Target, cold shock-like protein CspD: MLSGKVKWFNNAKGYGFIVADGRDEDLFAHYSAIQMDGYKTLKAGQPVSFDILQGPKGLHAVNIRAATATTPSATTPTTQPERSPAEA

Starting minibinder, 91 residues: SNEERRNRRAIEELRLQIRTIRAVAERAIRENLLAMMKIMLQVAKDMLEDVEMLMRKIGASKDLLELKRRAEENIALLEKDIAEEEARLAQ

A model of the two together, with the target as the first chain:
């Protein structure tokens, strides 16, 4: 699973491009690969999680969903001082 | 000045889209990905239509004429490379 941002997405045509974090490659994204309830729409700059699929059409993004969490659970202190700050 | 700002933003968005298509098309050509080339040709034609529609709305500026020329070049390059790849596969 990778993270990145929507470079641009044409919602009327149902396609666009995503840029993976740490790579400067544009990945094709079709609306059918979006895994979100309700509207399957994306907007420029939106952070996303996704997988890369190698298929007959080449390399493209699949299982695209909004990135809502920024950190692993290991760093959620939850105000319980008894637990060490875990993160290290 | 607000209309000018909106128009410039629309032009810059089209510039980004046209650059994206070129970058992806060049990679598809390098990797001999005929299906991706054909997808990019459809997308390049959509971008040309978008440039032409914006020119009808706000007039043909130097920037928009330049973007139209680049969009037309993207289409021509893709058509040529698709034809060459199809010819190679027919051997």
């Amino acid at each position: 699973m990778l993270s990145g941002k929507v470079k641009w997405f044409n919602n009327a045509k149902g396609y666009g491009f995503i840029v993976a974090d740490g790579r400067d490659e544009d990945l094709f994204a079709h609306y059918s690969a979006i895994q979100m309830d309700g509207y399957k729409t994306l907007k420029a700059g939106q952070p996303v999680s996704f997988d890369i699929l190698q298929g007959p059409k080449g390399l493209h993004a699949v299982n695209i969903r909004a990135a809502t969490a920024t950190t692993p659970s290991a760093t959620t202190p939850t105000t319980q001082p008894e637990r060490s700050p875990a993160e290290a | 000045s607000n209309e000018e700002r909106r128009n410039r933003r629309a032009i810059e968005e089209l510039r980004l889209q046209i650059r994206t298509i070129r970058a992806v098309a060049e990679r598809a050509i390098r990797e001999n990905l005929l299906a991706m080339m054909k997808i990019m040709l459809q997308v390049a034609k959509d971008m040309l239509e978008d440039v032409e529609m914006l020119m009808r709305k706000i007039g043909a500026s130097k920037d928009l004429l330049e973007l139209k020329r680049r969009a037309e070049e993207n289409i021509a390059l893709l058509e040529k490379d698709i034809a060459e790849e199809e010819a190679r596969l027919a051997q």

The site centred on the target's strand aromatics Trp8, Tyr15, Phe17 and Phe28, bordered by Lys7, Asn10 and loops bearing Lys13, Glu25, Asp26 and Pro56 to Gly58. All structures and binding effects were predicted computationally, not measured.

On binder helix 1, Leu16 and Gln17 lay against target Trp8, Thr20 and Val24 covered Phe17, and Arg27 paired with Glu25. On helix 2, Met36, Ile39 and Met40 met target Phe28, Val43 met Tyr15, and Asp46 engaged Lys13 and Tyr15. Each mutant was compared with its parent, the best design up to that point.

## A35G

The A35G mutant's predicted affinity for the target increased. Ala35, early in helix 2, had rested against target Lys57, which glycine only grazed. Binder Arg27 gained packing against target Glu25, while binder Met40 lost its contact with Phe28. Removing the methyl group may have let the helices settle differently. A35G was carried forward.

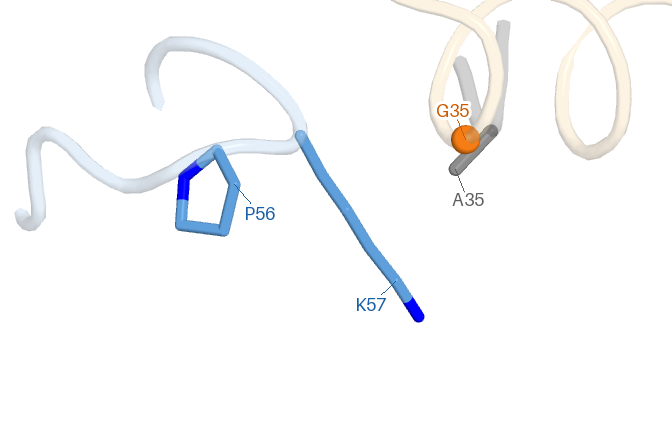
A35G near target Pro56 and Lys57, with the old side chain in gray, the new residue in orange and target residues in blue. These views use one predicted model apiece and draw its polar contacts as dashes; the text follows the consensus of the predictions, so the two can differ.

## Q17D and G35S

With Q17D and G35S, computed affinity fell far below the parent's. Binder Gln17 had lain against target Trp8 and Gly35 beside Lys57, but the mutant could not be placed reliably. A short, charged aspartate may cover an indole poorly, although its effect was not separated from the serine's.

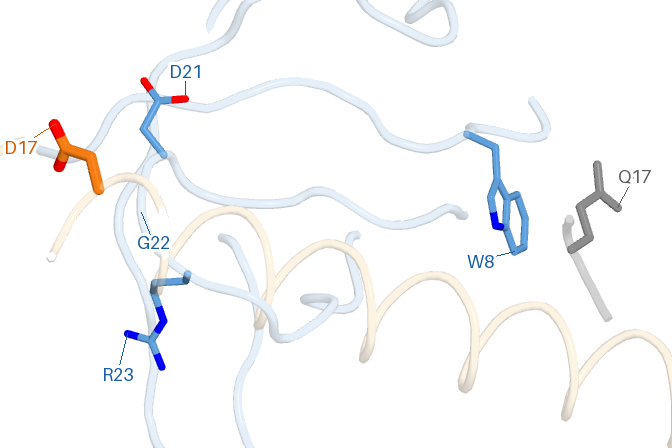
Q17D laid onto the parent's pose, with target Trp8, Asp21, Gly22 and Arg23.

## Q17S and V24I

Modelled here were Q17S and V24I, which appeared to impair binding severely. The original helix 1 residues had contacted target Trp8 and Phe17, respectively, and no dependable complex emerged without them. Serine may have been too short, or isoleucine too bulky.

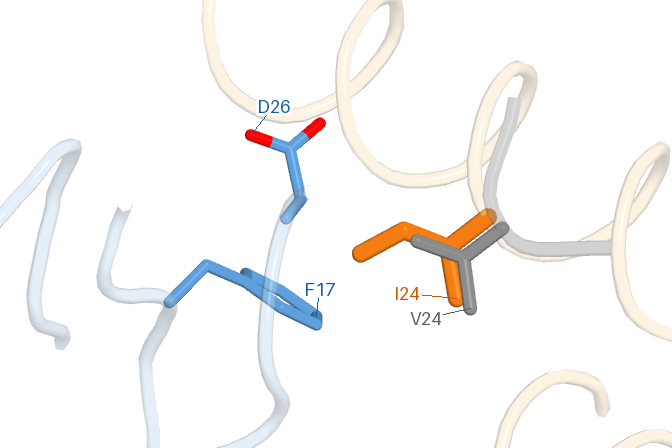
V24I with target Phe17 and Asp26.

## V24N

The V24N mutant's predicted affinity decreased sharply. Binder Val24 had covered target Phe17, and with asparagine the binding geometry became uncertain. As a single substitution, this suggested that the exposed ring needed a nonpolar partner here.

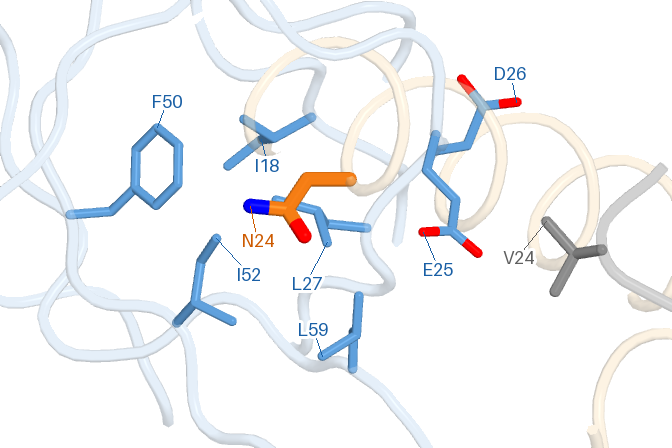
V24N laid onto the parent's pose, with target residues including Glu25, Asp26 and Leu27.

## M36H

With M36H, expected affinity diminished relative to the parent. There, Met36 on helix 2 lay against target Lys57. Histidine kept that contact and added a hydrogen bond to the Lys57 backbone, so the contacts did not explain the loss.

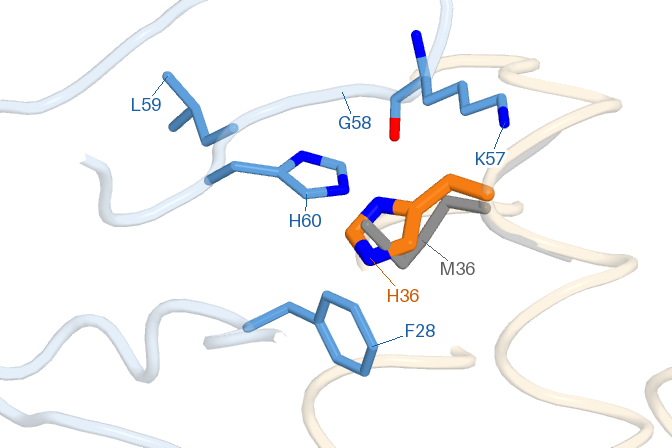
M36H with target Phe28 and Lys57 to His60.

## Q17N and V43E

The model combining Q17N and V43E indicated much weaker binding. Binder Gln17 and Val43 had rested on target Trp8 and Tyr15, respectively, whereas the mutant had no well-defined placement. Glutamate would put a charge against an aromatic ring and asparagine would shorten the reach to Trp8, so either could have contributed.

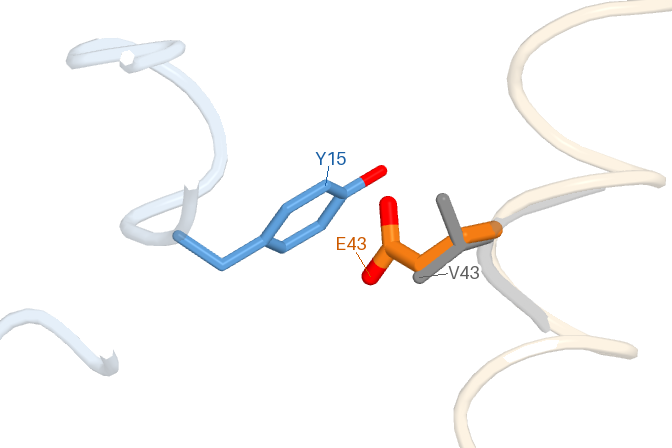
V43E laid onto the parent's pose, with target Tyr15.

## D46T and D50E

The predicted affinity of the D46T/D50E mutant decreased. Both helix 2 aspartates had formed salt bridges with target Lys13. Thr46 still touched that lysine but lacked the charge pairing and the hydrogen bond to Tyr15, while Glu50 bonded to target Asn10 instead. The new bond apparently did not offset these losses.

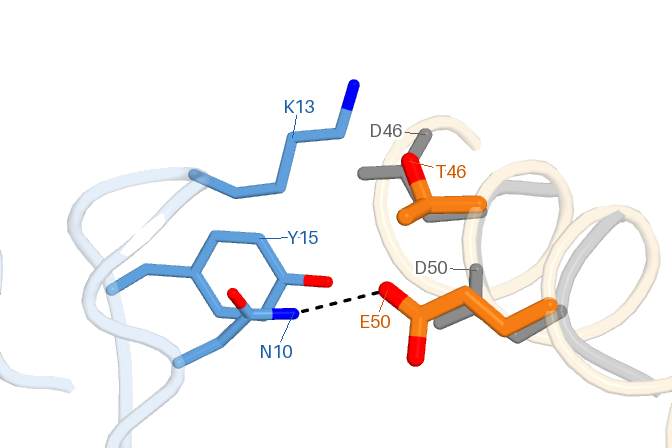
D46T and D50E with target Asn10, Lys13 and Tyr15.

## N32G

With N32G, computed affinity stayed about level with the parent's. This binder loop position made no persistent target contact with either residue, which probably explained the tolerance. Binder Met40 regained contact with target Phe28, without evident benefit, and the substitution was not kept.

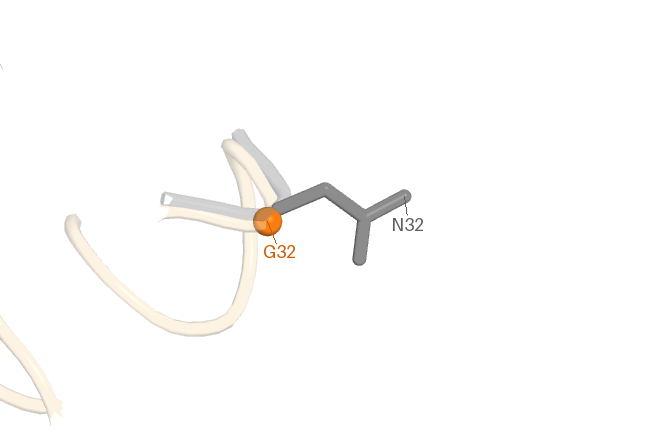
N32G, with no target residue near enough to be drawn.

## Q17Y and R27L

When Q17Y and R27L were modelled together, they appeared to impair binding. Binder Tyr17 kept the glutamine's packing against target Trp8, hydrogen-bonded to it and also reached Phe17. Leu27 gave up the arginine's salt bridge with target Glu25 and touched Leu53. The binder also sat differently, so the added aromatic contacts may have come at the expense of the overall fit.

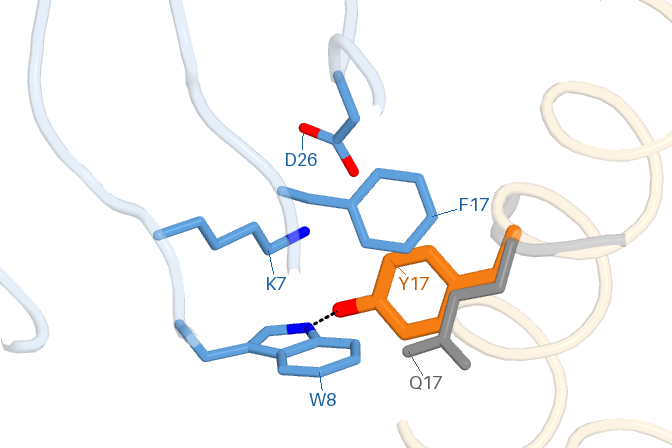
Q17Y with target Lys7, Trp8, Phe17 and Asp26, the parent laid onto the new pose.

## T20I and R27L

The T20I/R27L mutant's expected affinity dropped steeply. Binder Thr20 had hydrogen-bonded to target Trp8 while nestling against Trp8, Phe17 and Asp26, and Arg27 had paired with Glu25. No trustworthy arrangement was obtained, perhaps because neither hydrocarbon side chain could supply these polar links from helix 1.

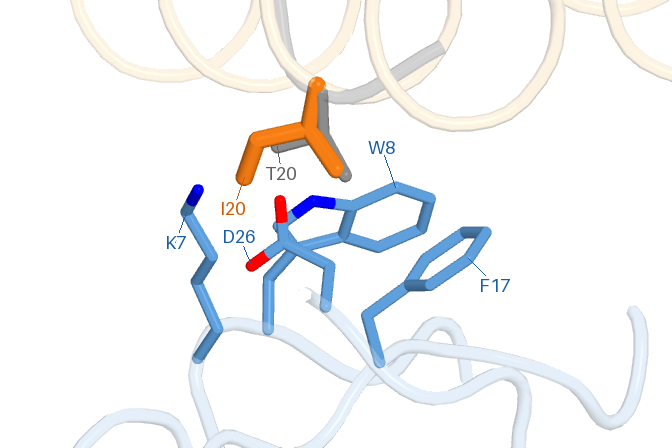
T20I laid onto the parent's pose, with target Lys7, Trp8, Phe17 and Asp26.

## D46K

With D46K, predicted affinity was greatly diminished versus the parent. Binder Asp46 had made a salt bridge to target Lys13 and a hydrogen bond to Tyr15, and the mutant's position on the target was uncertain. Reversing the charge probably replaced attraction to Lys13 with repulsion.

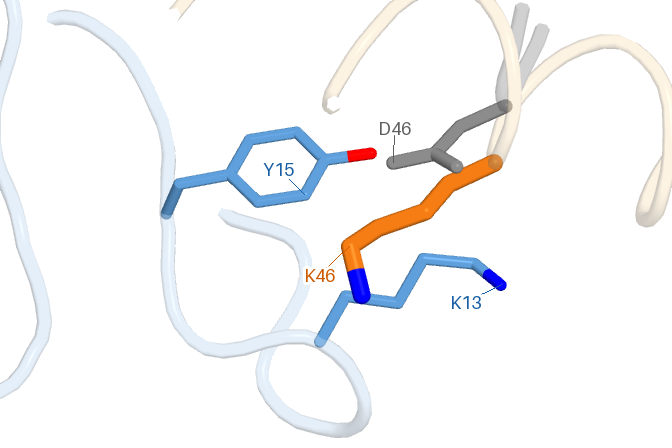
D46K with target Lys13 and Tyr15.

## Q17M and M40W

Modelled in this case were Q17M and M40W, which appeared to weaken binding greatly. Binder Gln17 had contacted target Trp8, and Met40 had reached Phe17 from helix 2. The mutant gave no reliable complex. A rigid tryptophan may not have fitted where flexible methionine did, though Q17M could also have been responsible.

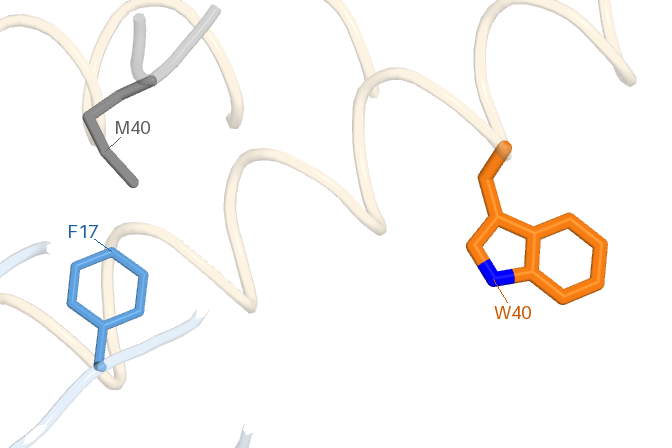
M40W laid onto the parent's pose, with target Phe17.

## T20F

The T20F mutant's computed affinity decreased. Binder Thr20 had sat among target Trp8, Phe17 and Asp26, but the phenylalanine's contacts could not be assigned with confidence. Its ring could not reproduce the hydroxyl's hydrogen bonding and was probably too large for the space.

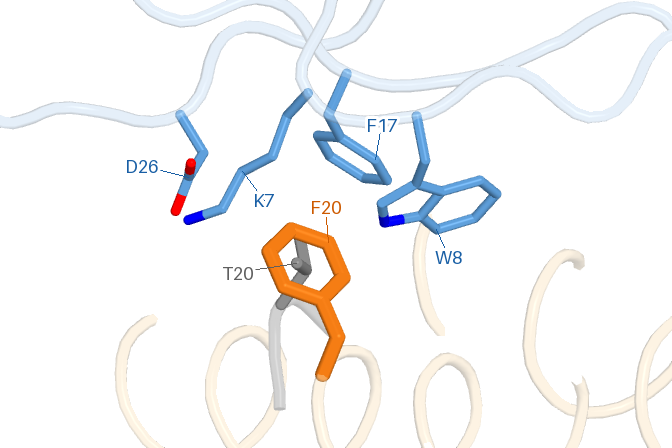
T20F with target Lys7, Trp8, Phe17 and Asp26.

## M36H and I39L

With M36H and I39L, predicted affinity improved over the parent. Binder His36 kept the methionine's contact with target Lys57, added Gly58 and formed a backbone-to-backbone hydrogen bond with Pro56. Leu39 lay against target Phe28, as isoleucine had, and binder Ile21 newly reached Trp8 and Phe17.

Because M36H alone had been unfavorable in the same parent, I39L made the difference, at least alongside histidine. Moving the side-chain branch away from the backbone may have improved the fit on Phe28. Both substitutions were carried forward.

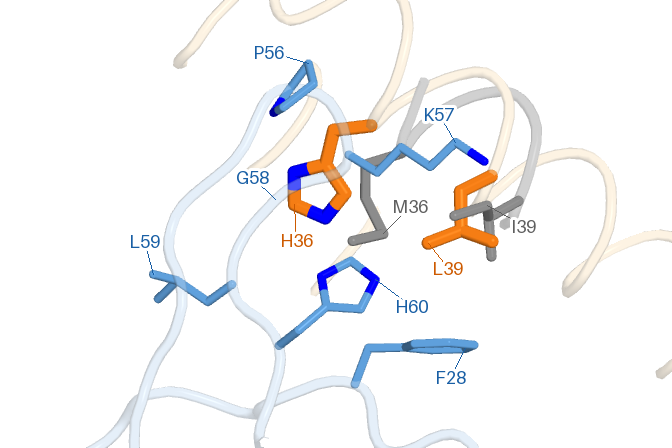
M36H and I39L with target Phe28 and Pro56 to His60.

## L39N and D50Y

The model carrying L39N and D50Y indicated far poorer binding. Binder Leu39 had covered target Phe28 and Asp50 had paired with Lys13, whereas the mutant lacked a convincing placement. Helix 2 lost a hydrophobic side chain and a negative charge together, and either loss could have mattered.

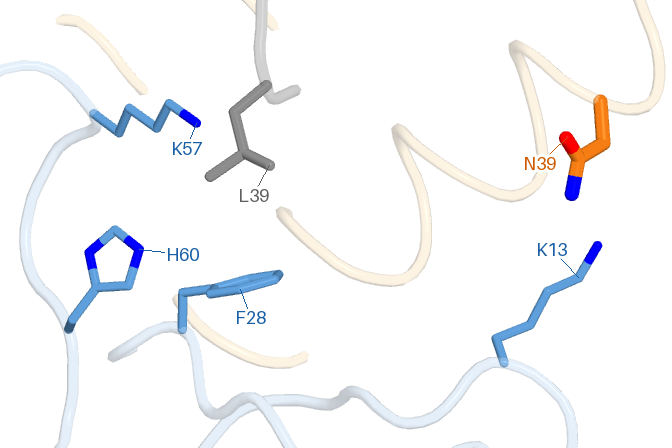
L39N laid onto the parent's pose, with target Lys13, Phe28, Lys57 and His60.

## I21W and R27W

The I21W/R27W mutant's predicted affinity decreased greatly. Binder Ile21 had contacted target Trp8 and Phe17, while Arg27 only brushed Glu25 in this parent. The mutant's binding mode was unresolved, possibly because two bulky indoles on helix 1 prevented close approach.

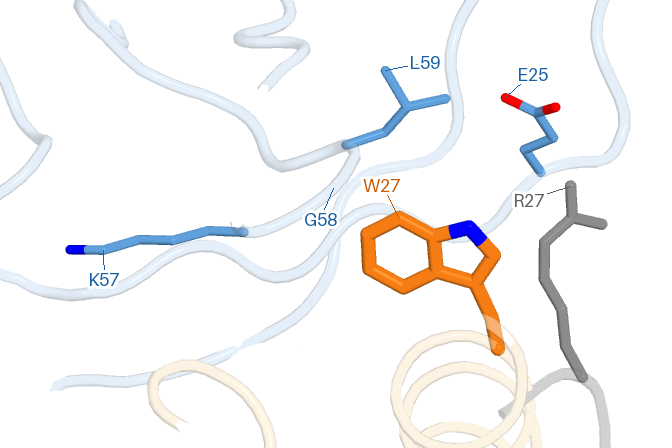
R27W with target Glu25, Lys57, Gly58 and Leu59.

## T20Y and D46S

With T20Y and D46S, expected affinity fell far short of the parent's. Binder Thr20 and Asp46 had hydrogen-bonded to target Trp8 and Tyr15, respectively, and no credible complex was found after their replacement. Crowding by tyrosine and loss of the acid near target Lys13 were both plausible causes, consistent with earlier mutants.

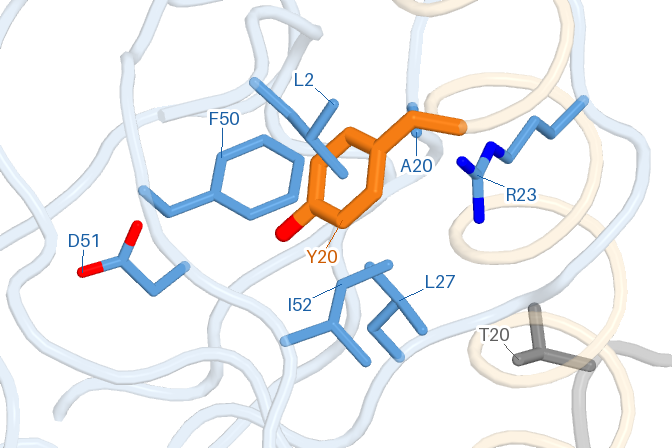
T20Y laid onto the parent's pose, with target residues including Leu27, Phe50 and Ile52.

## E12A and L33N

Modelled together, E12A and L33N appeared to enhance binding. Position 12 on helix 1 had no lasting target contact before or after. In the binder loop, Leu33 had grazed target Pro56, and Asn33 lightly touched Pro56 and Gly58. Binder Ile21 lost its aromatic contacts and His36 its backbone bond to Pro56, so the contacts did not account for the gain. Both substitutions were kept.

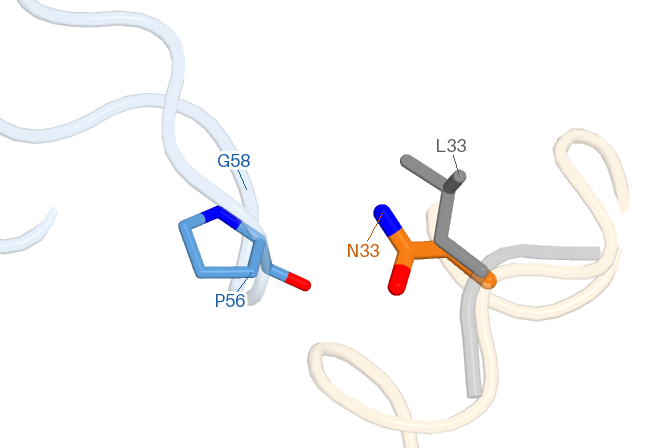
L33N with target Pro56 and Gly58.

## The best design and what the target favored

The best design carried E12A, L33N, A35G, M36H and I39L. It was predicted to bind far better than the starting design, with a confidently modelled interface.

Final sequence: SNEERRNRRAIAELRLQIRTIRAVAERAIRENNLGHMKLMLQVAKDMLEDVEMLMRKIGASKDLLELKRRAEENIALLEKDIAEEEARLAQ

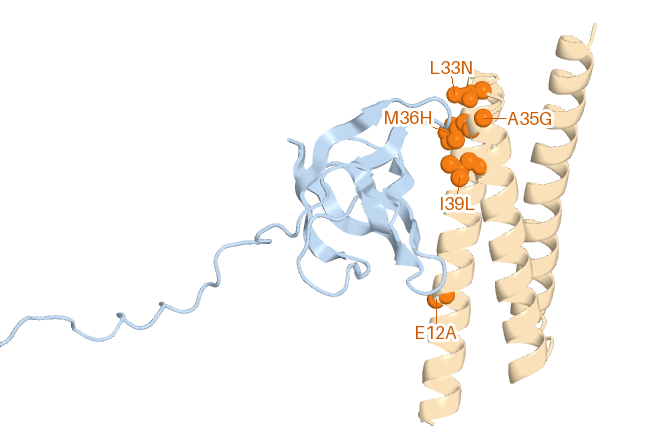
The final complex, with the target in pale blue, the binder in pale orange and side chains that differ from the start as orange spheres.

The predictions favored covering the target's aromatic rings with moderately sized, mostly aliphatic side chains: binder Leu16 and Gln17 on Trp8, Val24 and Met40 on Phe17, Leu39 on Phe28, and Val43 on Tyr15. Among them, the small, polar Thr20 combined packing with hydrogen bonds to target Lys7 and Trp8.

Near target Lys13, the models favored acids. Binder Asp46 bridged Lys13 and Tyr15, Glu49 also paired with Lys13, and Asp50 hydrogen-bonded to Asn10. Beside the target's Lys57 loop they favored binder Gly35, and His36 only when accompanied by Leu39.

The predictions argued against a positive charge at binder position 46, a polar amide at 24 and an aromatic ring at 20. Replacing Gln17 or Arg27, placing polar residues at 39 or 43, and introducing tryptophans also fared poorly, although that evidence came only from paired substitutions. Additional hydrogen bonds or aromatic contacts did not by themselves ensure higher predicted affinity.